The target was a phage tail protein from Pseudomonadota, possibly a single domain of it.

Target sequence: MAAYVTRQGDVLDVVALKHYGRVSSSIVTAILEANYDLSEHGPILPGGLAIDLPDMTLPSSVQNGVSLWD

Starting minibinder: SEEEDRELFELMKRSIDRALDLVYDLFADSDDEAAEETAETIGNLKLQHVEWLIRKLKKSPNIESLIEAAEELYEEIKERYEEFLEKRRRR

The predicted pose of the binder on its target:
């Protein structure tokens, strides 16, 4: 289980892309289920919001160190 | 207020531009399935975000021009996303 503290203007899909290396509807759904209050902030997130990023078993095709981090 | 709604529109537009730029950077020369799934998911989310903005603006009595701008932004996202996918499917 990982946590992320938002910066002003963060958008969930970009946060997910940086953390998981990809985005899919199942990834977005898992995040929303772990953080059911996110919809109250609208699509653009305020700074200082704590988001739980659930551990997901990604498809094996992405396990080979594709790095989108920075 | 009208000022707050204008700020929200500008933040939304910047968010969309940033997300689409990231999709282009990730997938300029890639055809893998994760790249296409990411592009489709981001495109659909941005359309949902603009729909949310339009609904919010329609509850405001003084922002007809912002509603029109948001509706134009929605169509622009559809066109850019569909053109992106079409180019990749052709080559």

All structures and binding outcomes here were computed, and none came from an assay.

## Variant 1: positions 10 and 38

With alanine in place of Glu10 and aspartate in place of Thr38, predicted binding was weaker than that of the starting design, which remained the incumbent. On binder helix 2, Thr38 had rested against target Val23 and hydrogen-bonded to its backbone, while Glu10, on helix 1, had no lasting contact. The variant had no reliable docked position, leaving the cause unclear.

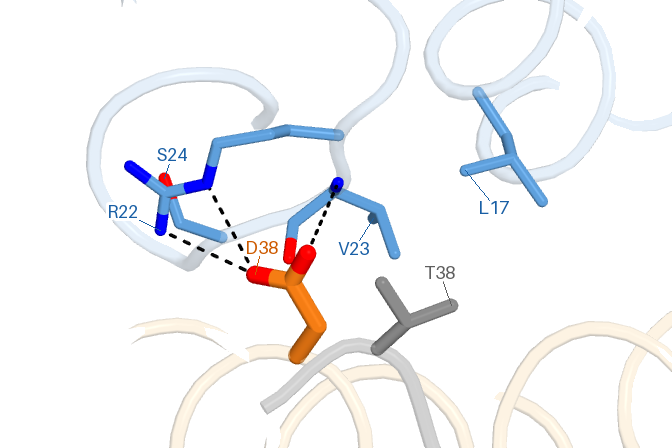
Aspartate in place of Thr38 near target Arg22 and Val23, with the old side chain gray, the new one orange and target residues blue. The close-ups each come from a single predicted structure, whose polar contacts are dashed; a bond that most other predictions lack is treated as absent in the text.

## Variant 2: positions 38 and 45

Honestly, the mutant with aspartate in place of Thr38 and phenylalanine in place of Leu45 looked like a predicted improvement, and it became the incumbent. Asp38 traded the backbone hydrogen bond for a salt bridge with target Arg22. Phe45 kept leucine's contact with target Asp13, and its larger ring also reached Ser25 and Val28. These gains apparently outweighed losing the contacts of binder Leu26 with target Leu17 and binder Glu37 with target Ser24.

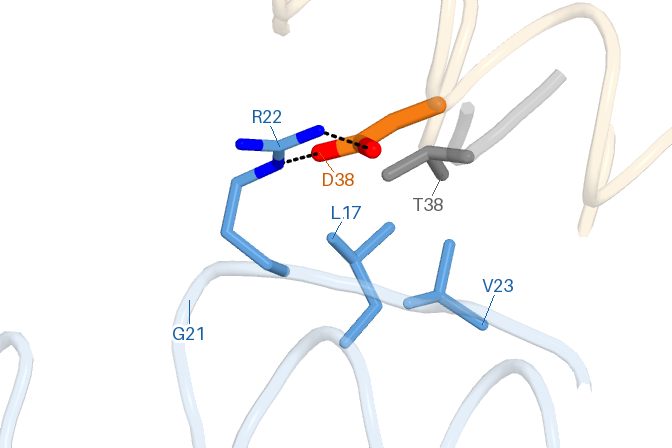
Aspartate in place of Thr38, beside target Leu17, Arg22 and Val23.

## Variant 3: positions 22 and 46

The binder with isoleucine in place of Leu22 and asparagine in place of Lys46 was predicted to underperform the incumbent badly. Leu22 had only grazed target Val14 and Lys18, whereas Lys46 had formed a salt bridge with target Asp13. No convincing complex emerged, but a short, neutral asparagine cannot pair charges, making it the likelier culprit.

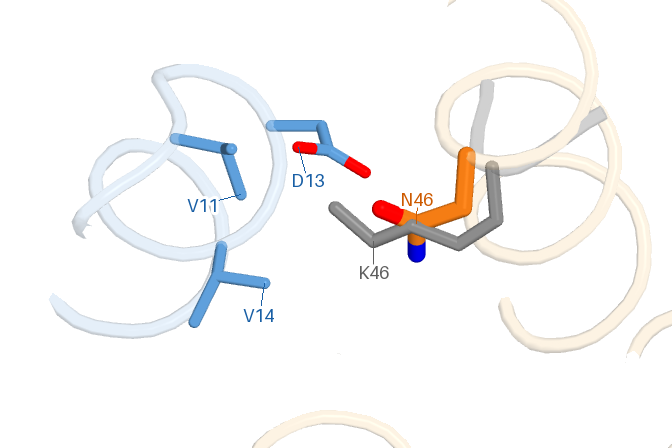
Asparagine in place of Lys46, overlaid on the earlier pose near target Asp13.

## Variant 4: positions 11 and 38

For isoleucine in place of Leu11 and leucine in place of Asp38, computed binding was far weaker than the incumbent's. Leu11 had lain against target Gln8 and Ile44, and Asp38 had paired with target Arg22. Losing that charge or reshaping residue 11 could have hurt, but the docking was too uncertain to tell.

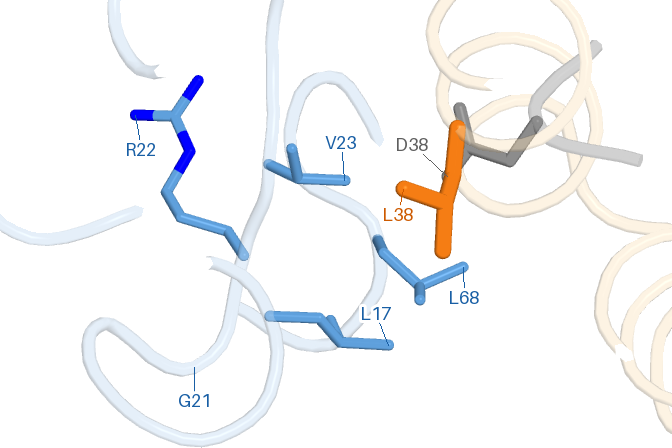
Leucine in place of Asp38, near target Leu17, Arg22 and Val23.

## Variant 5: positions 38 and 45

Tryptophan in place of Asp38, with arginine in place of Phe45, looked like a big step backward in the predictions. The mutations put a bulky ring where an acid had met target Arg22, and a charge where a ring had met target Val28. Either was a plausible mismatch, though the binder could not be placed reliably.

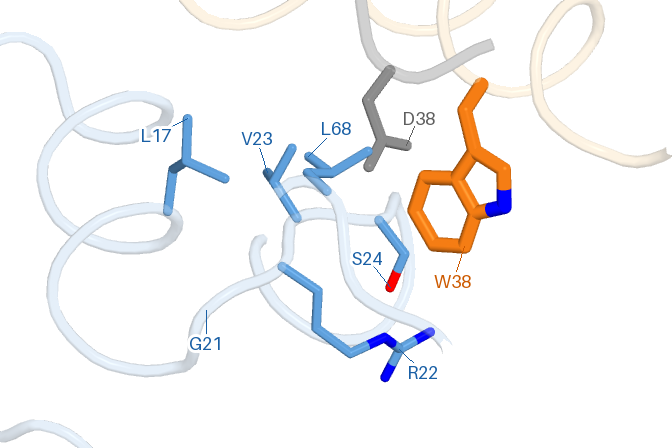
Tryptophan in place of Asp38, near target Arg22, Val23 and Ser24.

## Variant 6: positions 45 and 52

The binder with histidine in place of Phe45 and valine in place of Trp52 fell far short of the incumbent in modelled binding. Phe45 had covered target Ser25 and Val28, and Trp52 had leaned on target Pro43. A more polar ring and a much smaller side chain probably offered too little hydrophobic surface, although no dependable structure confirmed this.

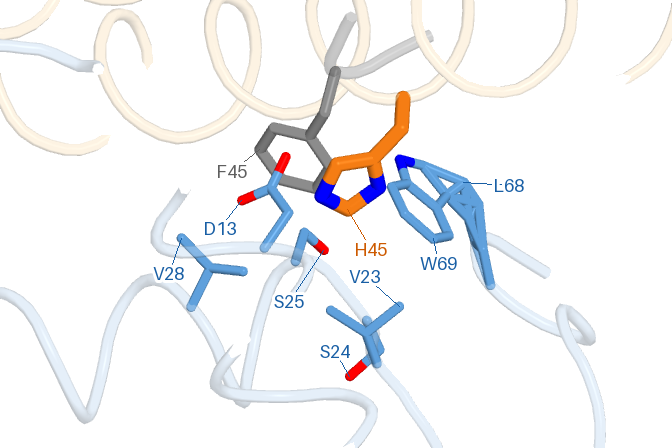
Histidine in place of Phe45, near target Asp13, Ser25 and Val28.

## Variant 7: positions 14 and 19

With asparagine in place of Arg14 and glutamate in place of Ala19, predicted binding was weaker than the incumbent's. Binder residue 14 had no stable contact either way. Glu19 engaged target Val14 more fully than alanine had, but brought its negative charge near target Asp13, suggesting repulsion.

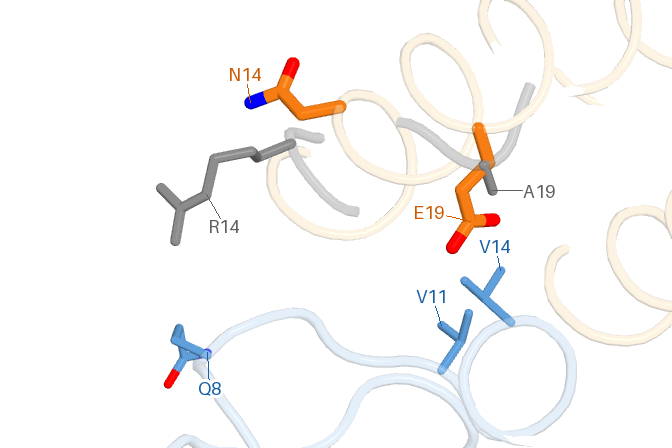
Glutamate in place of Ala19 and asparagine in place of Arg14, with target Gln8, Val11 and Val14.

## Variant 8: positions 57 and 81

Honestly, tyrosine in place of Leu57 plus leucine in place of Tyr81 looked like a large predicted setback. Neither original residue, on helices 2 and 3 respectively, had consistently touched the target, and the variant's docking was unresolved. Contacts offered no explanation, though the binder's own fold may have suffered.

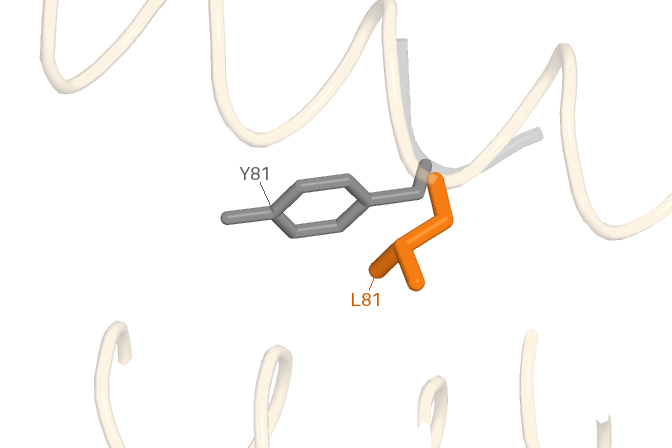
Leucine in place of Tyr81, overlaid on the earlier pose with no target residue nearby.

## Variant 9: positions 11 and 15

The binder with glutamine in place of Leu11 and valine in place of Ser15 was predicted to outbind the incumbent, and both mutations were kept. Ser15 had hydrogen-bonded to the backbone of target Gly9. Val15 instead nestled against target Gly9, Val11 and Ile44, a largely nonpolar patch that plausibly suited it. Gln11 only brushed target Gln8 and Ile44, while binder Asp38 gained a hydrogen bond to the backbone of target Val23. Neither mutation was tested alone.

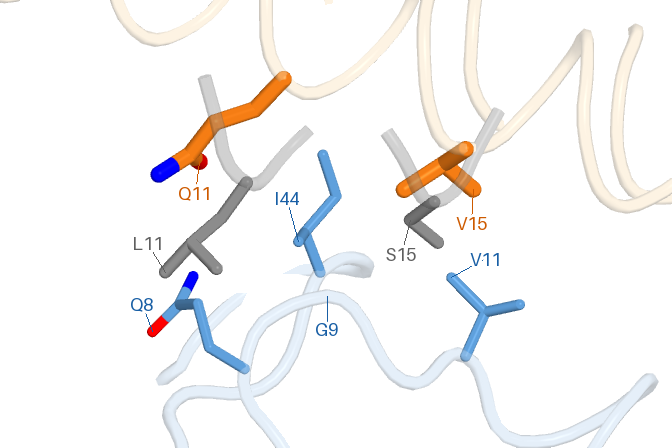
Valine in place of Ser15 and glutamine in place of Leu11, with target Gln8, Gly9, Val11 and Ile44.

## Variant 10: position 19

With threonine in place of Ala19, computed binding was stronger, giving a new incumbent. Alanine had scarcely reached target Val14, whereas threonine sat against it, apparently filling the space without glutamate's charge. The gain came even though binder Asp38 lost its backbone hydrogen bond and its contact with target Leu17, and binder Ile42 left target Val14.

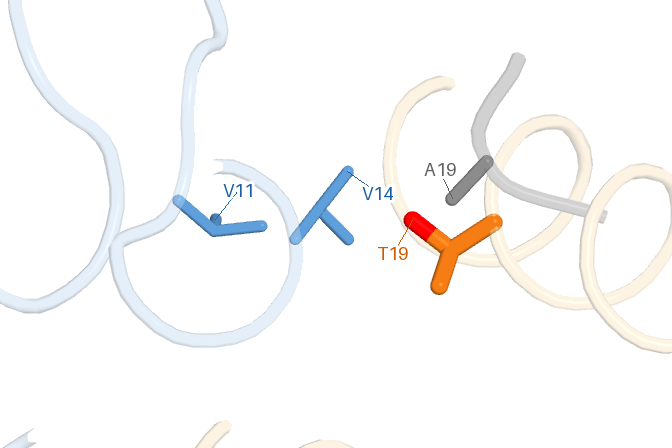
Threonine in place of Ala19, beside target Val11 and Val14.

## Variant 11: positions 31 and 38

The mutant with asparagine in place of Asp31 and serine in place of Asp38 looked like a major step backward in modelled binding. Binder loop residue 31 had no regular contact before or after. Ser38 hydrogen-bonded to the backbone of target Val23 but gave up the Arg22 salt bridge, probably a poor trade. Binder Val15 also left target Ile44, and binder Phe45 left target Ser25.

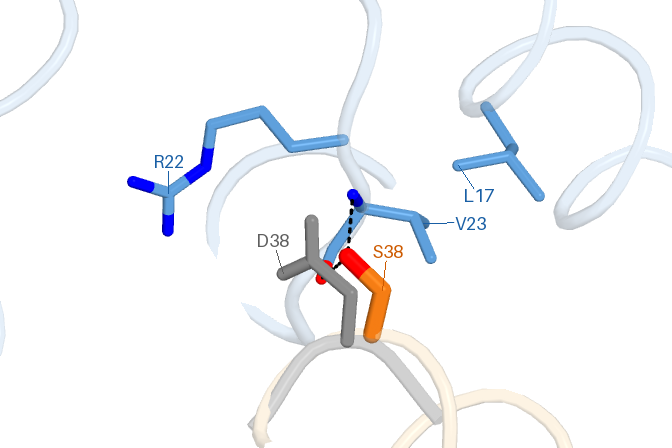
Serine in place of Asp38 near target Arg22 and Val23, with the old binder overlaid on the new pose.

## Variant 12: positions 38 and 45

The binder with threonine in place of Asp38 and leucine in place of Phe45 underperformed the incumbent in the predictions. Restoring these starting residues recovered the hydrogen bond to target Val23, but sacrificed the salt bridge to Arg22 and the reach to Ser25 and Val28. That supported Asp38 and Phe45 as a pair.

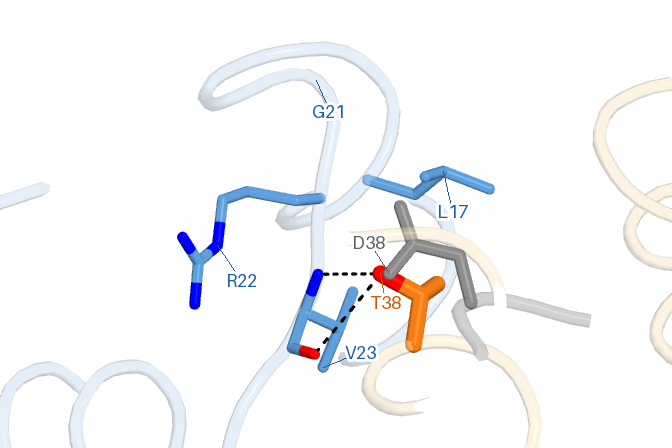
Threonine in place of Asp38, near target Arg22 and Val23.

## Variant 13: positions 3 and 59

With alanine in place of Glu3 and arginine in place of Lys59, predicted binding was on par with the incumbent's. Neither helical position engaged the target steadily in either form, and the mutations were dropped.

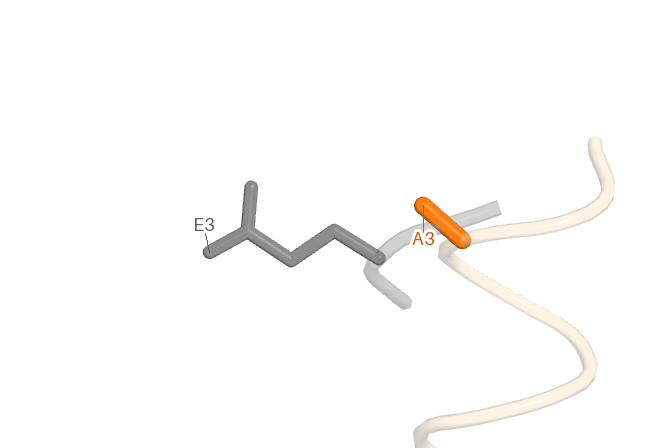
Alanine in place of Glu3, with no target residue nearby.

## Variant 14: position 60

Honestly, alanine in place of Ser60 looked like a severe predicted setback. This binder loop residue had no persistent target contact, and the variant could not be docked convincingly. Its hydroxyl may have stabilized the loop, but the interface contacts did not explain the loss.

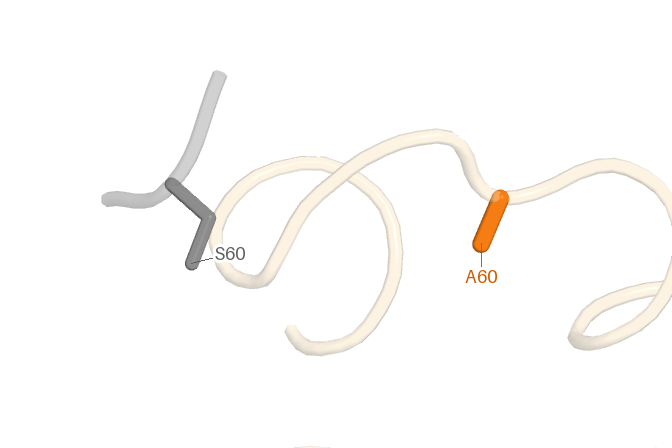
Alanine in place of Ser60, overlaid on the earlier pose with no target residue nearby.

## Variant 15: position 34

The binder with aspartate in place of Ala34 was predicted to underperform the incumbent. Ala34, on helix 2, already touched target Arg22. Aspartate added a salt bridge there, and binder Trp52 gained contact with target Gly42. These seemingly favorable changes left the decline unexplained.

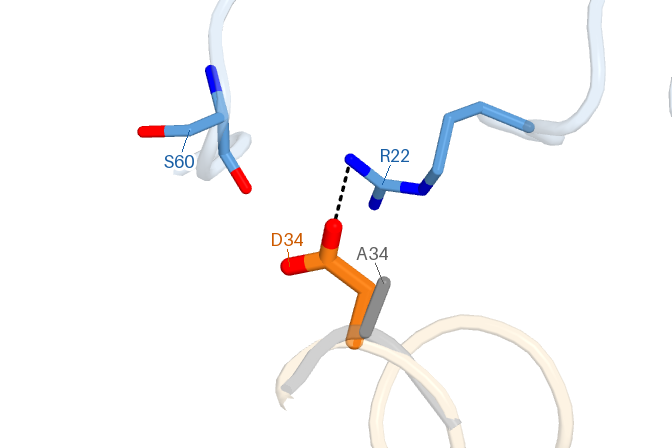
Aspartate in place of Ala34 near target Arg22 and Ser60, with the old binder overlaid on the new pose.

## Variant 16: positions 34 and 46

With aspartate in place of Ala34 and arginine in place of Lys46, computed binding was stronger than the incumbent's, and both were carried forward. Asp34 again paired with target Arg22, and Arg46 preserved the salt bridge to target Asp13. Binder Val23 and Ile42 gained contact with target Leu17, while binder Val15 lost target Val11. Since Asp34 alone had hurt, arginine made the difference in this background, perhaps through its longer reach and broader charged group.

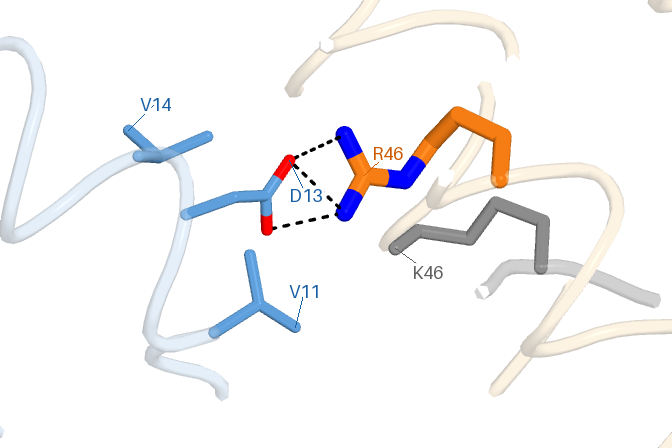
Arginine in place of Lys46, near target Val11, Asp13 and Val14.

## Variant 17: position 57

Tyrosine in place of Leu57 looked like a step backward in predicted binding. Neither side chain maintained contact with the target, so any cause was presumably indirect, such as altered packing within the binder.

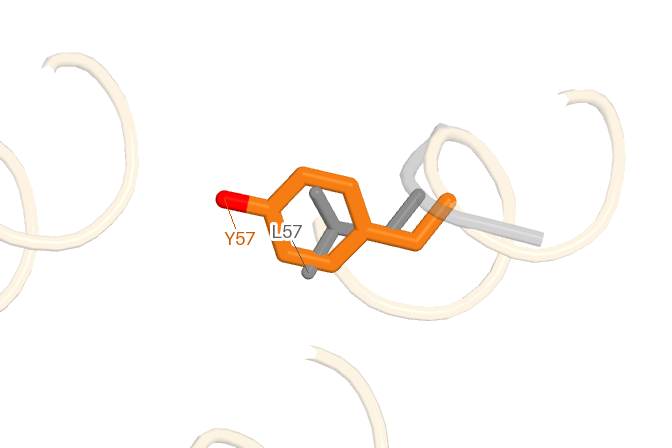
Tyrosine in place of Leu57, away from the target, with the old binder overlaid on the new pose.

## Variant 18: position 52

The binder with phenylalanine in place of Trp52 was predicted to underperform the incumbent by a wide margin. The smaller ring still met target Pro43, but the binder shifted. Its Met12 reached target Pro43, its Val23 and Ile42 left target Leu17, and its His49 left target Val11. Tryptophan's size may have held the interface in register.

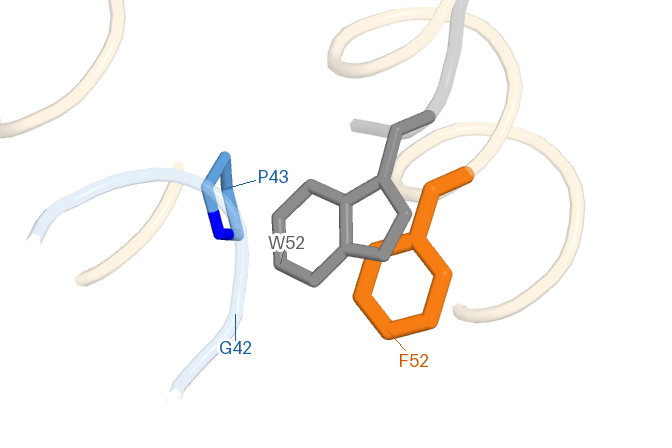
Phenylalanine in place of Trp52, beside target Gly42 and Pro43.

## What the predictions favored

The best design was variant 16, predicted to bind far better than the start: SEEEDRELFEQMKRVIDRTLDLVYDLFADSDDEDAEEDAETIGNFRLQHVEWLIRKLKKSPNIESLIEAAEELYEEIKERYEEFLEKRRRR

It carried the mutations to Gln11, Val15, Thr19, Asp34, Asp38, Phe45 and Arg46, and its interface was modelled with confidence.

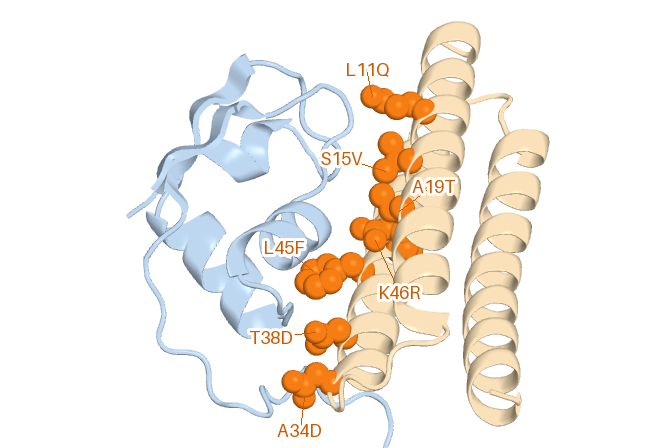
The whole final complex, with the target pale blue, the binder pale orange and side chains differing from the start as orange spheres.

On binder helix 2, the predictions favored complementary charges alongside large rings: Asp38 facing target Arg22, Arg46 facing target Asp13, Phe45 over target Ser25 and Val28, and Trp52 on target Pro43. Asp34 was favored only in company with Arg46. Binder Thr41, Ile42 and His49 completed this face.

On helix 1, they favored compact, uncharged side chains, with Val15 joining Gln11 and Met12 at target Ile44, and Thr19 on target Val14. The binder's hydrophobic Val23 and Phe27 covered target Leu17.

The predictions argued against a smaller ring at binder position 52 and, away from the interface, against Tyr57 or Ala60. Paired mutations also suggested avoiding an acid at 19, a neutral residue at 38 or 46, and a polar or charged one at 45.